# Editing a nanobody against a DUF7053 protein from Tulosesus angulatus

The surface covered by this nanobody was a largely hydrophobic patch of loops and short helices, bordered by arginine-bearing strands, on a DUF7053 domain-containing protein from Tulosesus angulatus. All structures and binding effects here were inferred by computation, not observed experimentally.

Target sequence: MAILTSSRNFTYESHIKAPVQEVIAFLQDAPSLASQSPVFISIHIHPDTSTTEPYWHVITERVPIVGSIETSTRIRVRFLPTAEGVSCTVRASLGVRMQTDYVVEEKSEGESLLKESTTMKASVFLINFTYPIMRDAHKTIIDSIAARAVQSGGLKL

Starting nanobody: QVQLQESGGGLVQAGGSLRVSCAASGRITKNIILAWFRQAPGKEREFLAAMFWSGLTNYGDSVRGRFTISRDYAKNSVDLQLDGLRPEDTAVYYCAAVDLRSLNDDDDDLVYWGQGTQVTVSS

Modelled complex:
Amino acid sequence: MAILTSSRNFTYESHIKAPVQEVIAFLQDAPSLASQSPVFISIHIHPDTSTTEPYWHVITERVPIVGSIETSTRIRVRFLPTAEGVSCTVRASLGVRMQTDYVVEEKSEGESLLKESTTMKASVFLINFTYPIMRDAHKTIIDSIAARAVQSGGLKL
Amino acid sequence: QVQLQESGGGLVQAGGSLRVSCAASGRITKNIILAWFRQAPGKEREFLAAMFWSGLTNYGDSVRGRFTISRDYAKNSVDLQLDGLRPEDTAVYYCAAVDLRSLNDDDDDLVYWGQGTQVTVSS
């Protein structure tokens, strides 16, 4: 029912000290992009893959709990390559859905602008809890890419 | 399997306060979210506030800071305190019980509604 669903949006951008094509290639490598999340555990191609849905993956993420015991959740993500980056579609439990578009622009030789636009849909009961967590995690992913770009080896696959 | 009955609506002047109550009966499990919605004439039903069995609360953006949801365990009711009322708060206020597990399916069969109570705010 539409009255039980809410939507939130955010954008974020960061300068990346890497050539535009290097940033795009990094974003289009699903394991490379997914591993920038601090809660990332693993990724694999969705086992029910067909010729019409080749880009779906299952990502396992850790959920922190009290003490040393760790639990995990699994989400489905489609990483669809685009001319300027990647379009990510997320299906998570309890009806949580996200659409994230990453677009890379050249600012100068060796310097790029990485832009994110994200829409999250969730129930009115959950959106105020899940949105800040998702927003902060996505900013961390972009900041991690920026930090990696200046390390030895950079964003090269 | 859950029955809900609202009470406490009425007429109040702008800037005033009112308390609406929702008595819940039937099978109330830990998966049940108790919530308040409202519907103004010609508008869709709008989320106001919810309480999880844990006591965690959540509020809609339009009413955050003005409305307070609470539970009366002796009466098995969930109440909504309406403060700083404005004429645009005029609506029928509905209590709802929602099974948390049904959120994946958007299944209306798992949402139980009360009959509603009218709140009218005059200028």

Numbering runs sequentially along each chain, not by an antibody scheme. At the start, the binder's Ile33, Phe37, Phe47, Ala50, Phe52 and Val98 surrounded the target's Phe125. Each variant was made from the running best and compared with it.

## Serine in place of Asn104

The binder's Asn104, in CDR3, packed against the target's Leu94 and hydrogen-bonded to its backbone. Introducing serine was predicted to leave binding about intact, so the running best stood. Ser104 only grazed Leu94 and Gly95, suggesting that the lost bond contributed little.

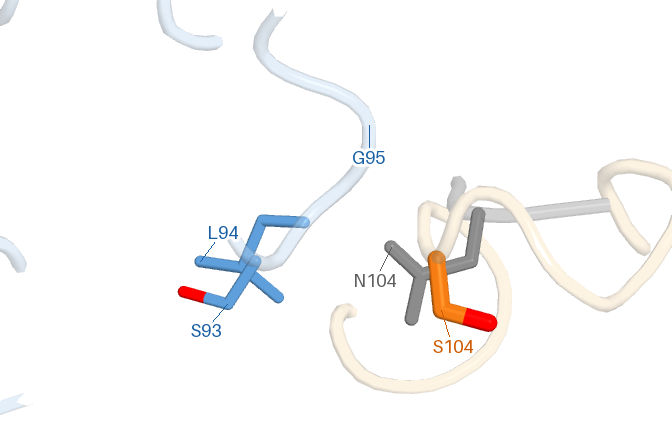
Serine (orange) in place of Asn104 (gray), with target residues Ser93, Leu94 and Gly95 in blue. The close-ups each come from a single predicted structure, whose polar contacts are dashed; the text goes by what most predictions agree on, which may be fewer bonds.

## Methionine in place of Asn58

In CDR2, Asn58 hydrogen-bonded to the target's Asn128 and the backbone of Val124 and Phe125, and touched Phe129. The modelled interface with methionine was less stable, and the edit was dropped. Met58 kept only the Phe129 contact, while binder residues Phe52 and Leu56 lost theirs. A long nonpolar chain probably suited this polar spot poorly.

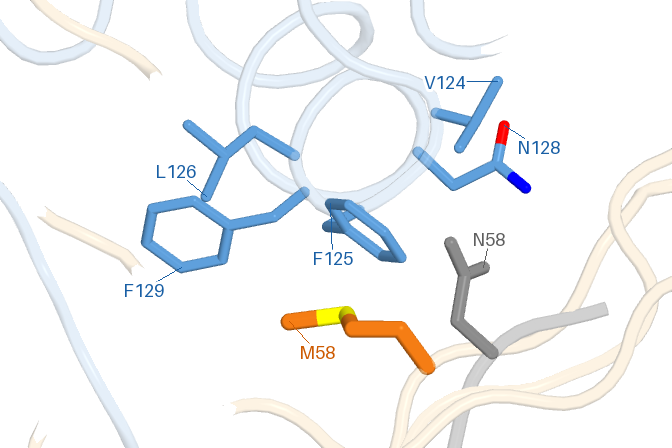
Methionine in place of Asn58, near target residues Phe125, Asn128 and Phe129.

## Asparagine in place of Tyr59

The binder's Tyr59 hydrogen-bonded through its backbone to the target's Asn128. With asparagine there, the predictions showed no net effect, and tyrosine stayed. The bond survived, as one that needs no side chain often does.

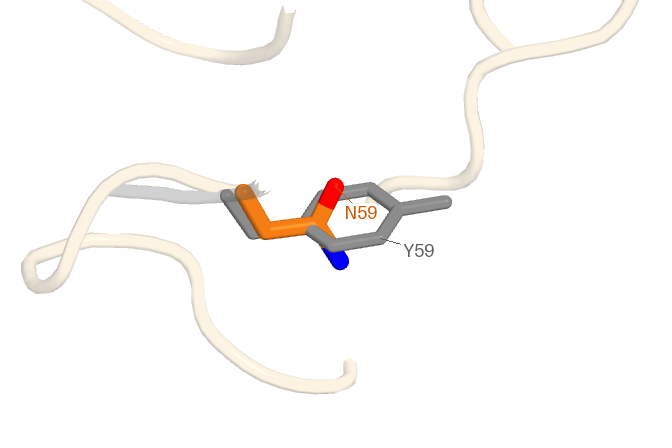
Asparagine in place of Tyr59, with no target residue close enough to draw.

## Valine in place of Phe52

Phe52 in CDR2 lay against the target's Phe125, Leu126 and Phe129. Introducing valine lowered predicted binding, so phenylalanine was retained. Val52 reached only Phe125, apparently being too small to span all three hydrophobic side chains.

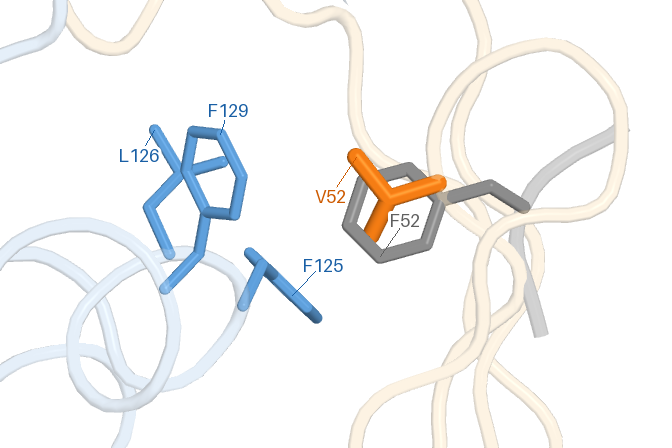
Valine in place of Phe52, beside target residues Phe125, Leu126 and Phe129.

## Tryptophan in place of Leu103

Leu103 in CDR3 touched the target's Leu94 and Leu126. The computed interface with tryptophan was less stable, and the variant was set aside. Trp103 reached Leu4, Leu94, Ser123 and Phe125, but the binder's Asn104 lost its hold on Leu94. The bulky double ring may have displaced the loop.

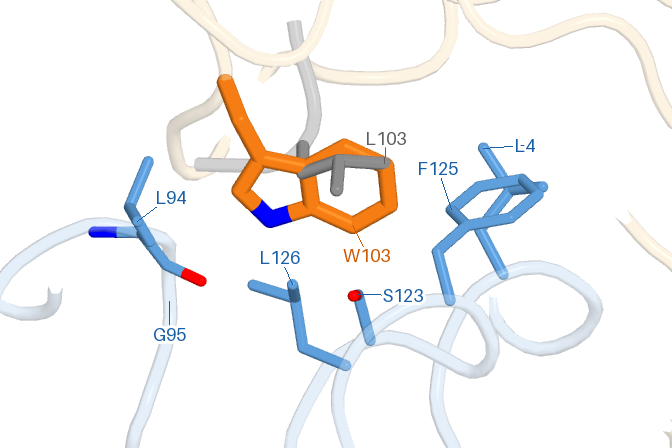
Tryptophan in place of Leu103, among target residues including Leu4, Leu94 and Phe125.

## Isoleucine in place of Leu100

Leu100 in CDR3 only brushed the target's Leu94. The change to isoleucine enhanced predicted binding, giving a new running best. Ile100 made the same faint contact, so the contacts did not explain the gain.

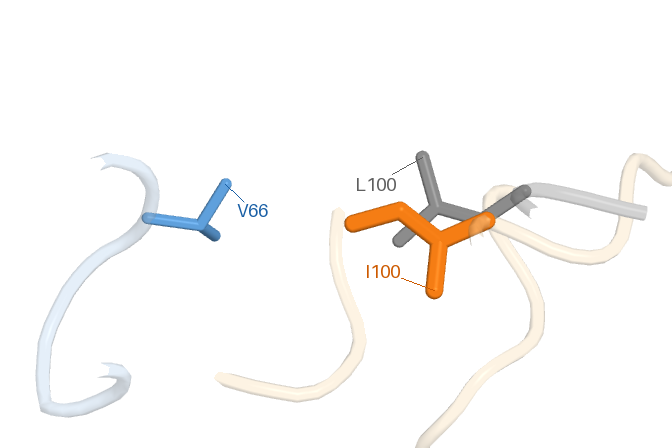
Isoleucine in place of Leu100, with the target's Val66.

## Threonine in place of Asn58

The binder's Asn58 still hydrogen-bonded to the target's Val124, Phe125 and Asn128, and leaned on Asn128 and Phe129. Introducing threonine raised predicted binding, and the edit was carried forward. Thr58 gave up the bonds to the target backbone, but kept the one to Asn128 and packed against Phe125 and Phe129. Its compact pairing of hydroxyl and methyl plausibly served both polar and aromatic neighbours.

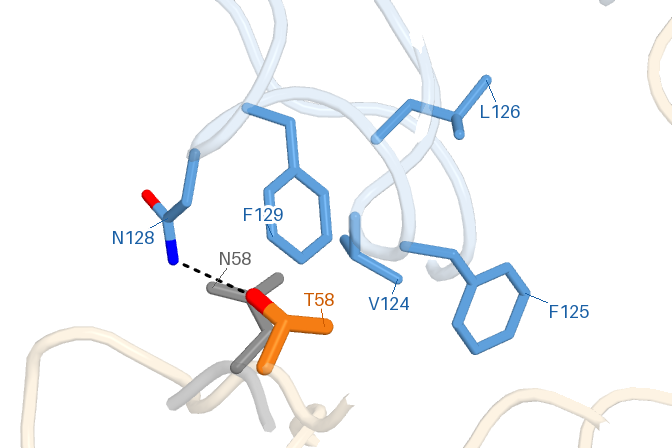
Threonine in place of Asn58, beside target residues Phe125, Asn128 and Phe129.

## Serine in place of Asp105

Asp105 in CDR3 had no lasting contact with the target. The modelled interface with serine was about as stable as before, and aspartate stayed. Ser105 found no partner either, so the charge seemed dispensable.

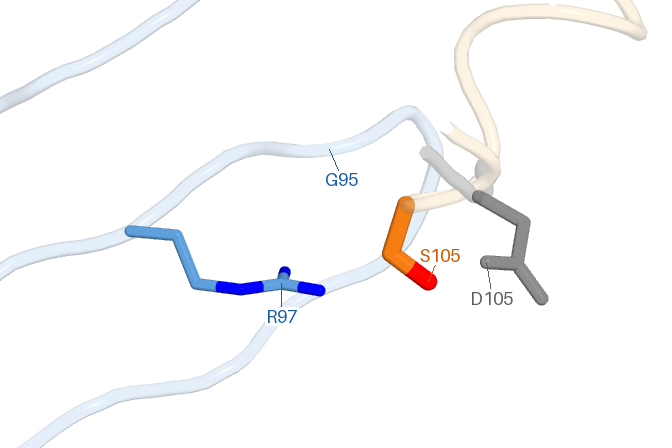
Serine in place of Asp105, near target residues Gly95 and Arg97.

## Glycine in place of Leu103

In the running best, Leu103 rested on the target's Leu94, Ser123, Phe125 and Leu126, and shared a backbone hydrogen bond with Gly95. Glycine severely impaired predicted binding and was rejected. Gly103 held no steady contact, and the binder's Asn104 lost its bond to Leu94. Removing the side chain probably both emptied a hydrophobic site and loosened the loop.

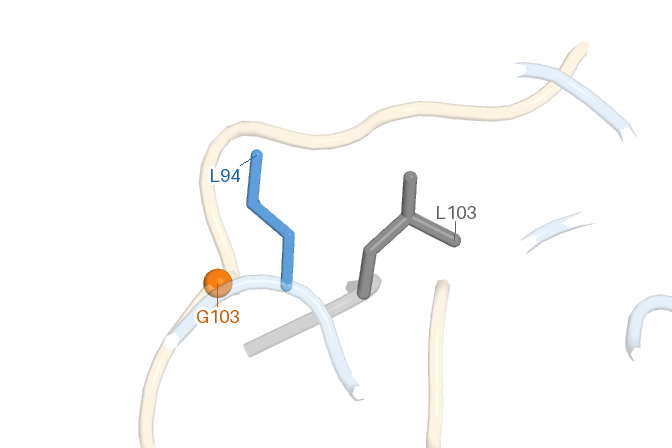
Glycine in place of Leu103, near the target's Leu94, with the old binder laid onto the new pose.

## Aspartate in place of Ser54, phenylalanine in place of Leu56, valine in place of Asn104

The binder's Ser54 grazed the target's Val66, Leu56 touched Val66 and Phe129, and Asn104 bonded to Leu94. Introducing the three edits lowered predicted binding, and none was kept. Asp54 hydrogen-bonded to Ser68, Phe56 kept the leucine's partners, and Val104 touched Leu94 without bonding. Elsewhere, the binder's Phe52 and Thr58 both lost Phe129, and Thr58 traded its Asn128 bond for one to the Phe125 backbone. That rearrangement may have been the cost, though no single edit could be blamed.

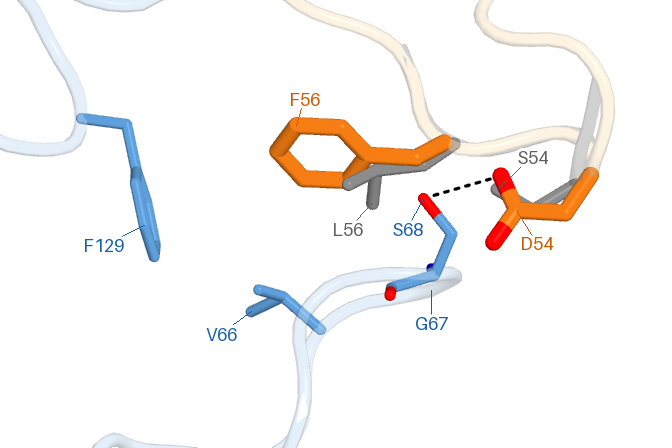
Phenylalanine in place of Leu56 and aspartate in place of Ser54, near target residues Val66, Ser68 and Phe129, with the old binder laid onto the new pose.

## Leucine in place of Arg101

Arg101 in CDR3 did not steadily engage the target. The computed interface with leucine was about equally stable, leaving the running best unchanged. Leu101 also stayed clear, presumably leaving little for its hydrophobicity to act on.

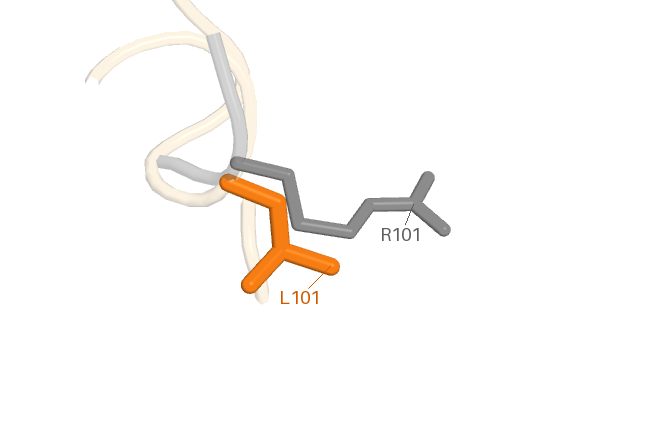
Leucine in place of Arg101, with no target residue close enough to draw.

## Asparagine in place of Thr29, phenylalanine in place of Leu103, proline in place of Asp109

The binder's Thr29 had no steady contact, Leu103 occupied its site between the target's Leu94 and Phe125, and Asp109 touched Met1. Together the edits enhanced predicted binding, and all three entered the running best.

Asn29 remained out of contact. Phe103 exchanged Leu126 for Leu4 while keeping the other contacts, including the Gly95 backbone bond. Pro109 also met Leu4, and the binder's Ile100 now reached Leu126. Fuller hydrophobic packing was a plausible reason, but the credit belonged to the set.

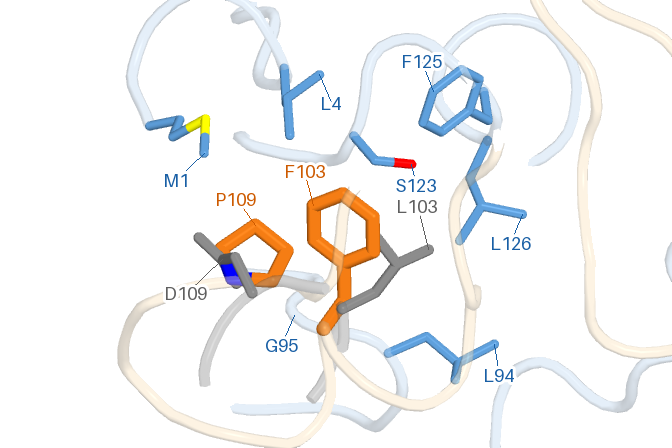
Phenylalanine in place of Leu103 and proline in place of Asp109, with target residues including Leu4, Leu94 and Phe125.

## Histidine in place of Ser54, serine in place of Leu56, valine in place of Ile100

The binder's Ser54 touched the target's Gly67, Leu56 covered Val66 and Phe129, and Ile100 met Ile69 and Leu126. Introducing these edits reduced predicted binding, and they were discarded. His54 reached Val66 and Gly67, but Ser56 and Val100 made only glancing contacts, and the binder's Phe103 lost Leu4 and its Gly95 bond. Shrinking two hydrophobic side chains may have loosened the fit, although their effects were not separated.

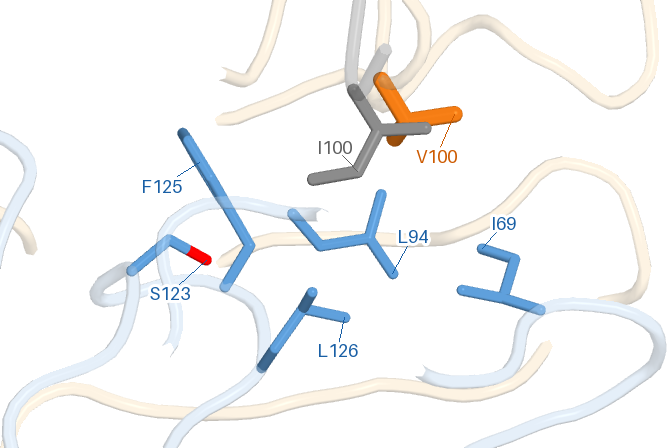
Valine in place of Ile100, near target residues including Ile69, Leu94 and Leu126.

## Glutamine in place of Thr58

The binder's Thr58 packed against the target's Phe125 and Phe129 and hydrogen-bonded to Asn128. The modelled interface with glutamine was less stable, so threonine remained. Gln58 only skimmed those residues, and neighbouring Tyr59 lost its backbone bond to Asn128. Polarity was apparently not enough when the side chain was this long.

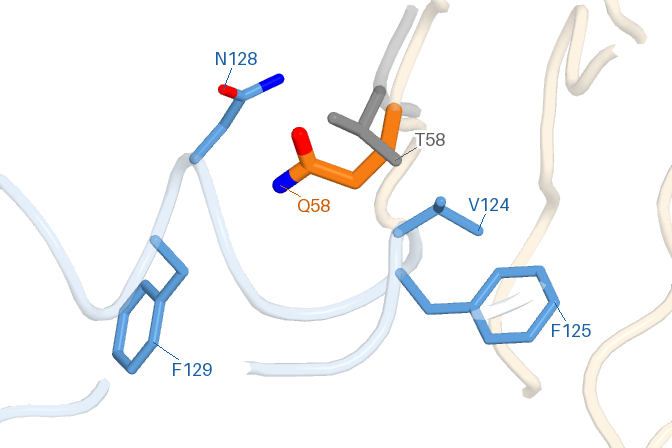
Glutamine in place of Thr58, beside target residues Phe125, Asn128 and Phe129.

## Threonine in place of Ile100

The binder's Ile100 sat against the target's Ile69 and Leu126. Threonine brought a large predicted impairment and was not adopted. Thr100 had no steady contact, and the binder's Phe103 lost Leu4 and Ser123. Threonine branches like isoleucine, but was probably too short and polar for these partners.

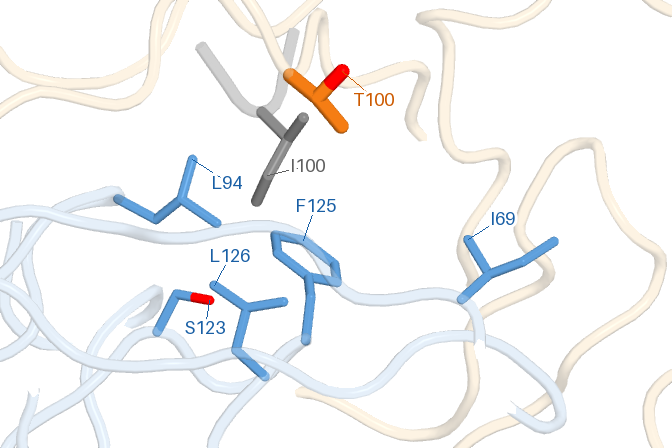
Threonine in place of Ile100, near target residues including Ile69 and Leu126.

## Leucine in place of Thr58

The binder's Thr58 again linked the target's Phe125, Asn128 and Phe129. Introducing leucine sharply lowered predicted binding, and the running best stood. The variant could not be placed reliably on the target, so its contacts offered no explanation. Leucine's extra bulk and inability to hydrogen-bond would fit the pattern at this position.

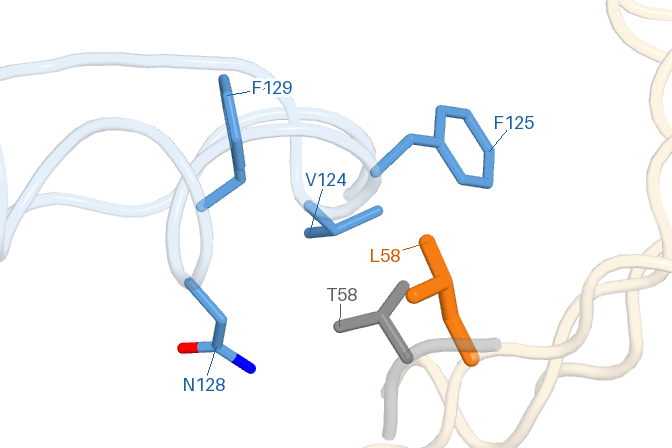
Leucine in place of Thr58, with target residues Val124, Phe125, Asn128 and Phe129.

## Alanine in place of Pro109

Pro109 in CDR3 rested against the target's Leu4. The computed interface with alanine was less stable, and proline stayed. Ala109 scarcely reached Leu4, and the binder's Ile100 lost Leu126. The proline ring likely both packed and stiffened the loop.

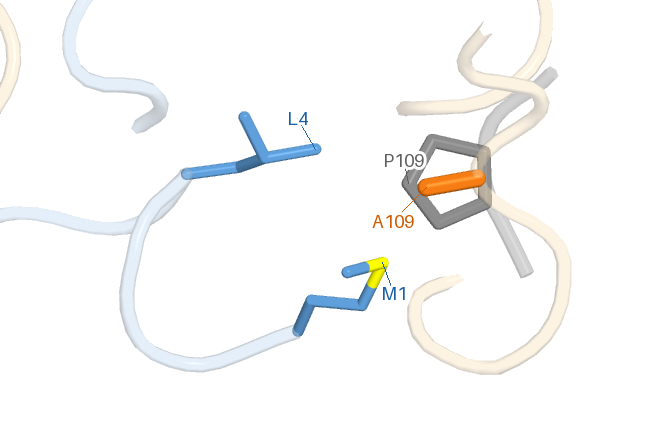
Alanine in place of Pro109, near target residues Met1 and Leu4.

## The final design and what this target wants

The overall best carried Asn29, Thr58, Ile100, Phe103 and Pro109. It was predicted to bind far better than the start, with a confidently modelled interface.

Final nanobody: QVQLQESGGGLVQAGGSLRVSCAASGRINKNIILAWFRQAPGKEREFLAAMFWSGLTTYGDSVRGRFTISRDYAKNSVDLQLDGLRPEDTAVYYCAAVDIRSFNDDDDPLVYWGQGTQVTVSS

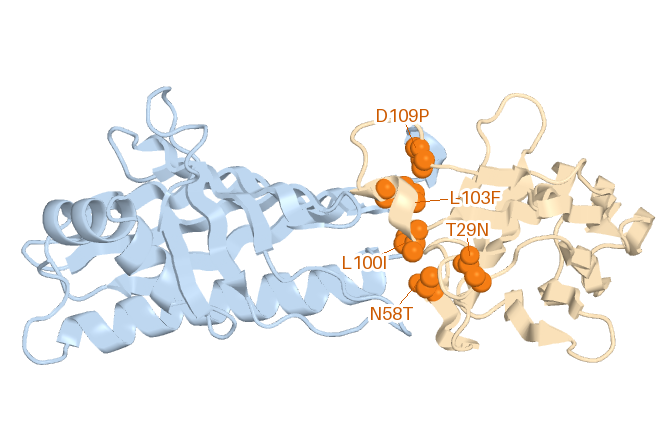
The final complex, with the target pale blue, the binder pale orange and the side chains that differ from the start as orange spheres.

The predictions favored a hydrophobic enclosure around the target's Phe125, with the binder's Phe52 also spanning Val66, Ile69, Leu126 and Phe129. At binder position 58 they favored a short side chain able to hydrogen-bond to the target's Asn128. Threonine did best, while methionine, glutamine and especially leucine fared worse.

In CDR3, the preferred combination was isoleucine at 100 against the target's Ile69 and Leu126, phenylalanine at 103 between Leu4, Leu94 and Phe125, and proline at 109 against Leu4. Phenylalanine was never tested alone. Salt bridges from the binder's Asp61 to Arg8, and from Asp106 to Arg91 and Arg97, completed the model but were not probed by edits.

Binder positions 59, 101, 104 and 105 tolerated the single edits tried. The predictions argued against shrinking the side chains at 52 and 109, against tryptophan at 103, and strongly against threonine at 100 or glycine at 103.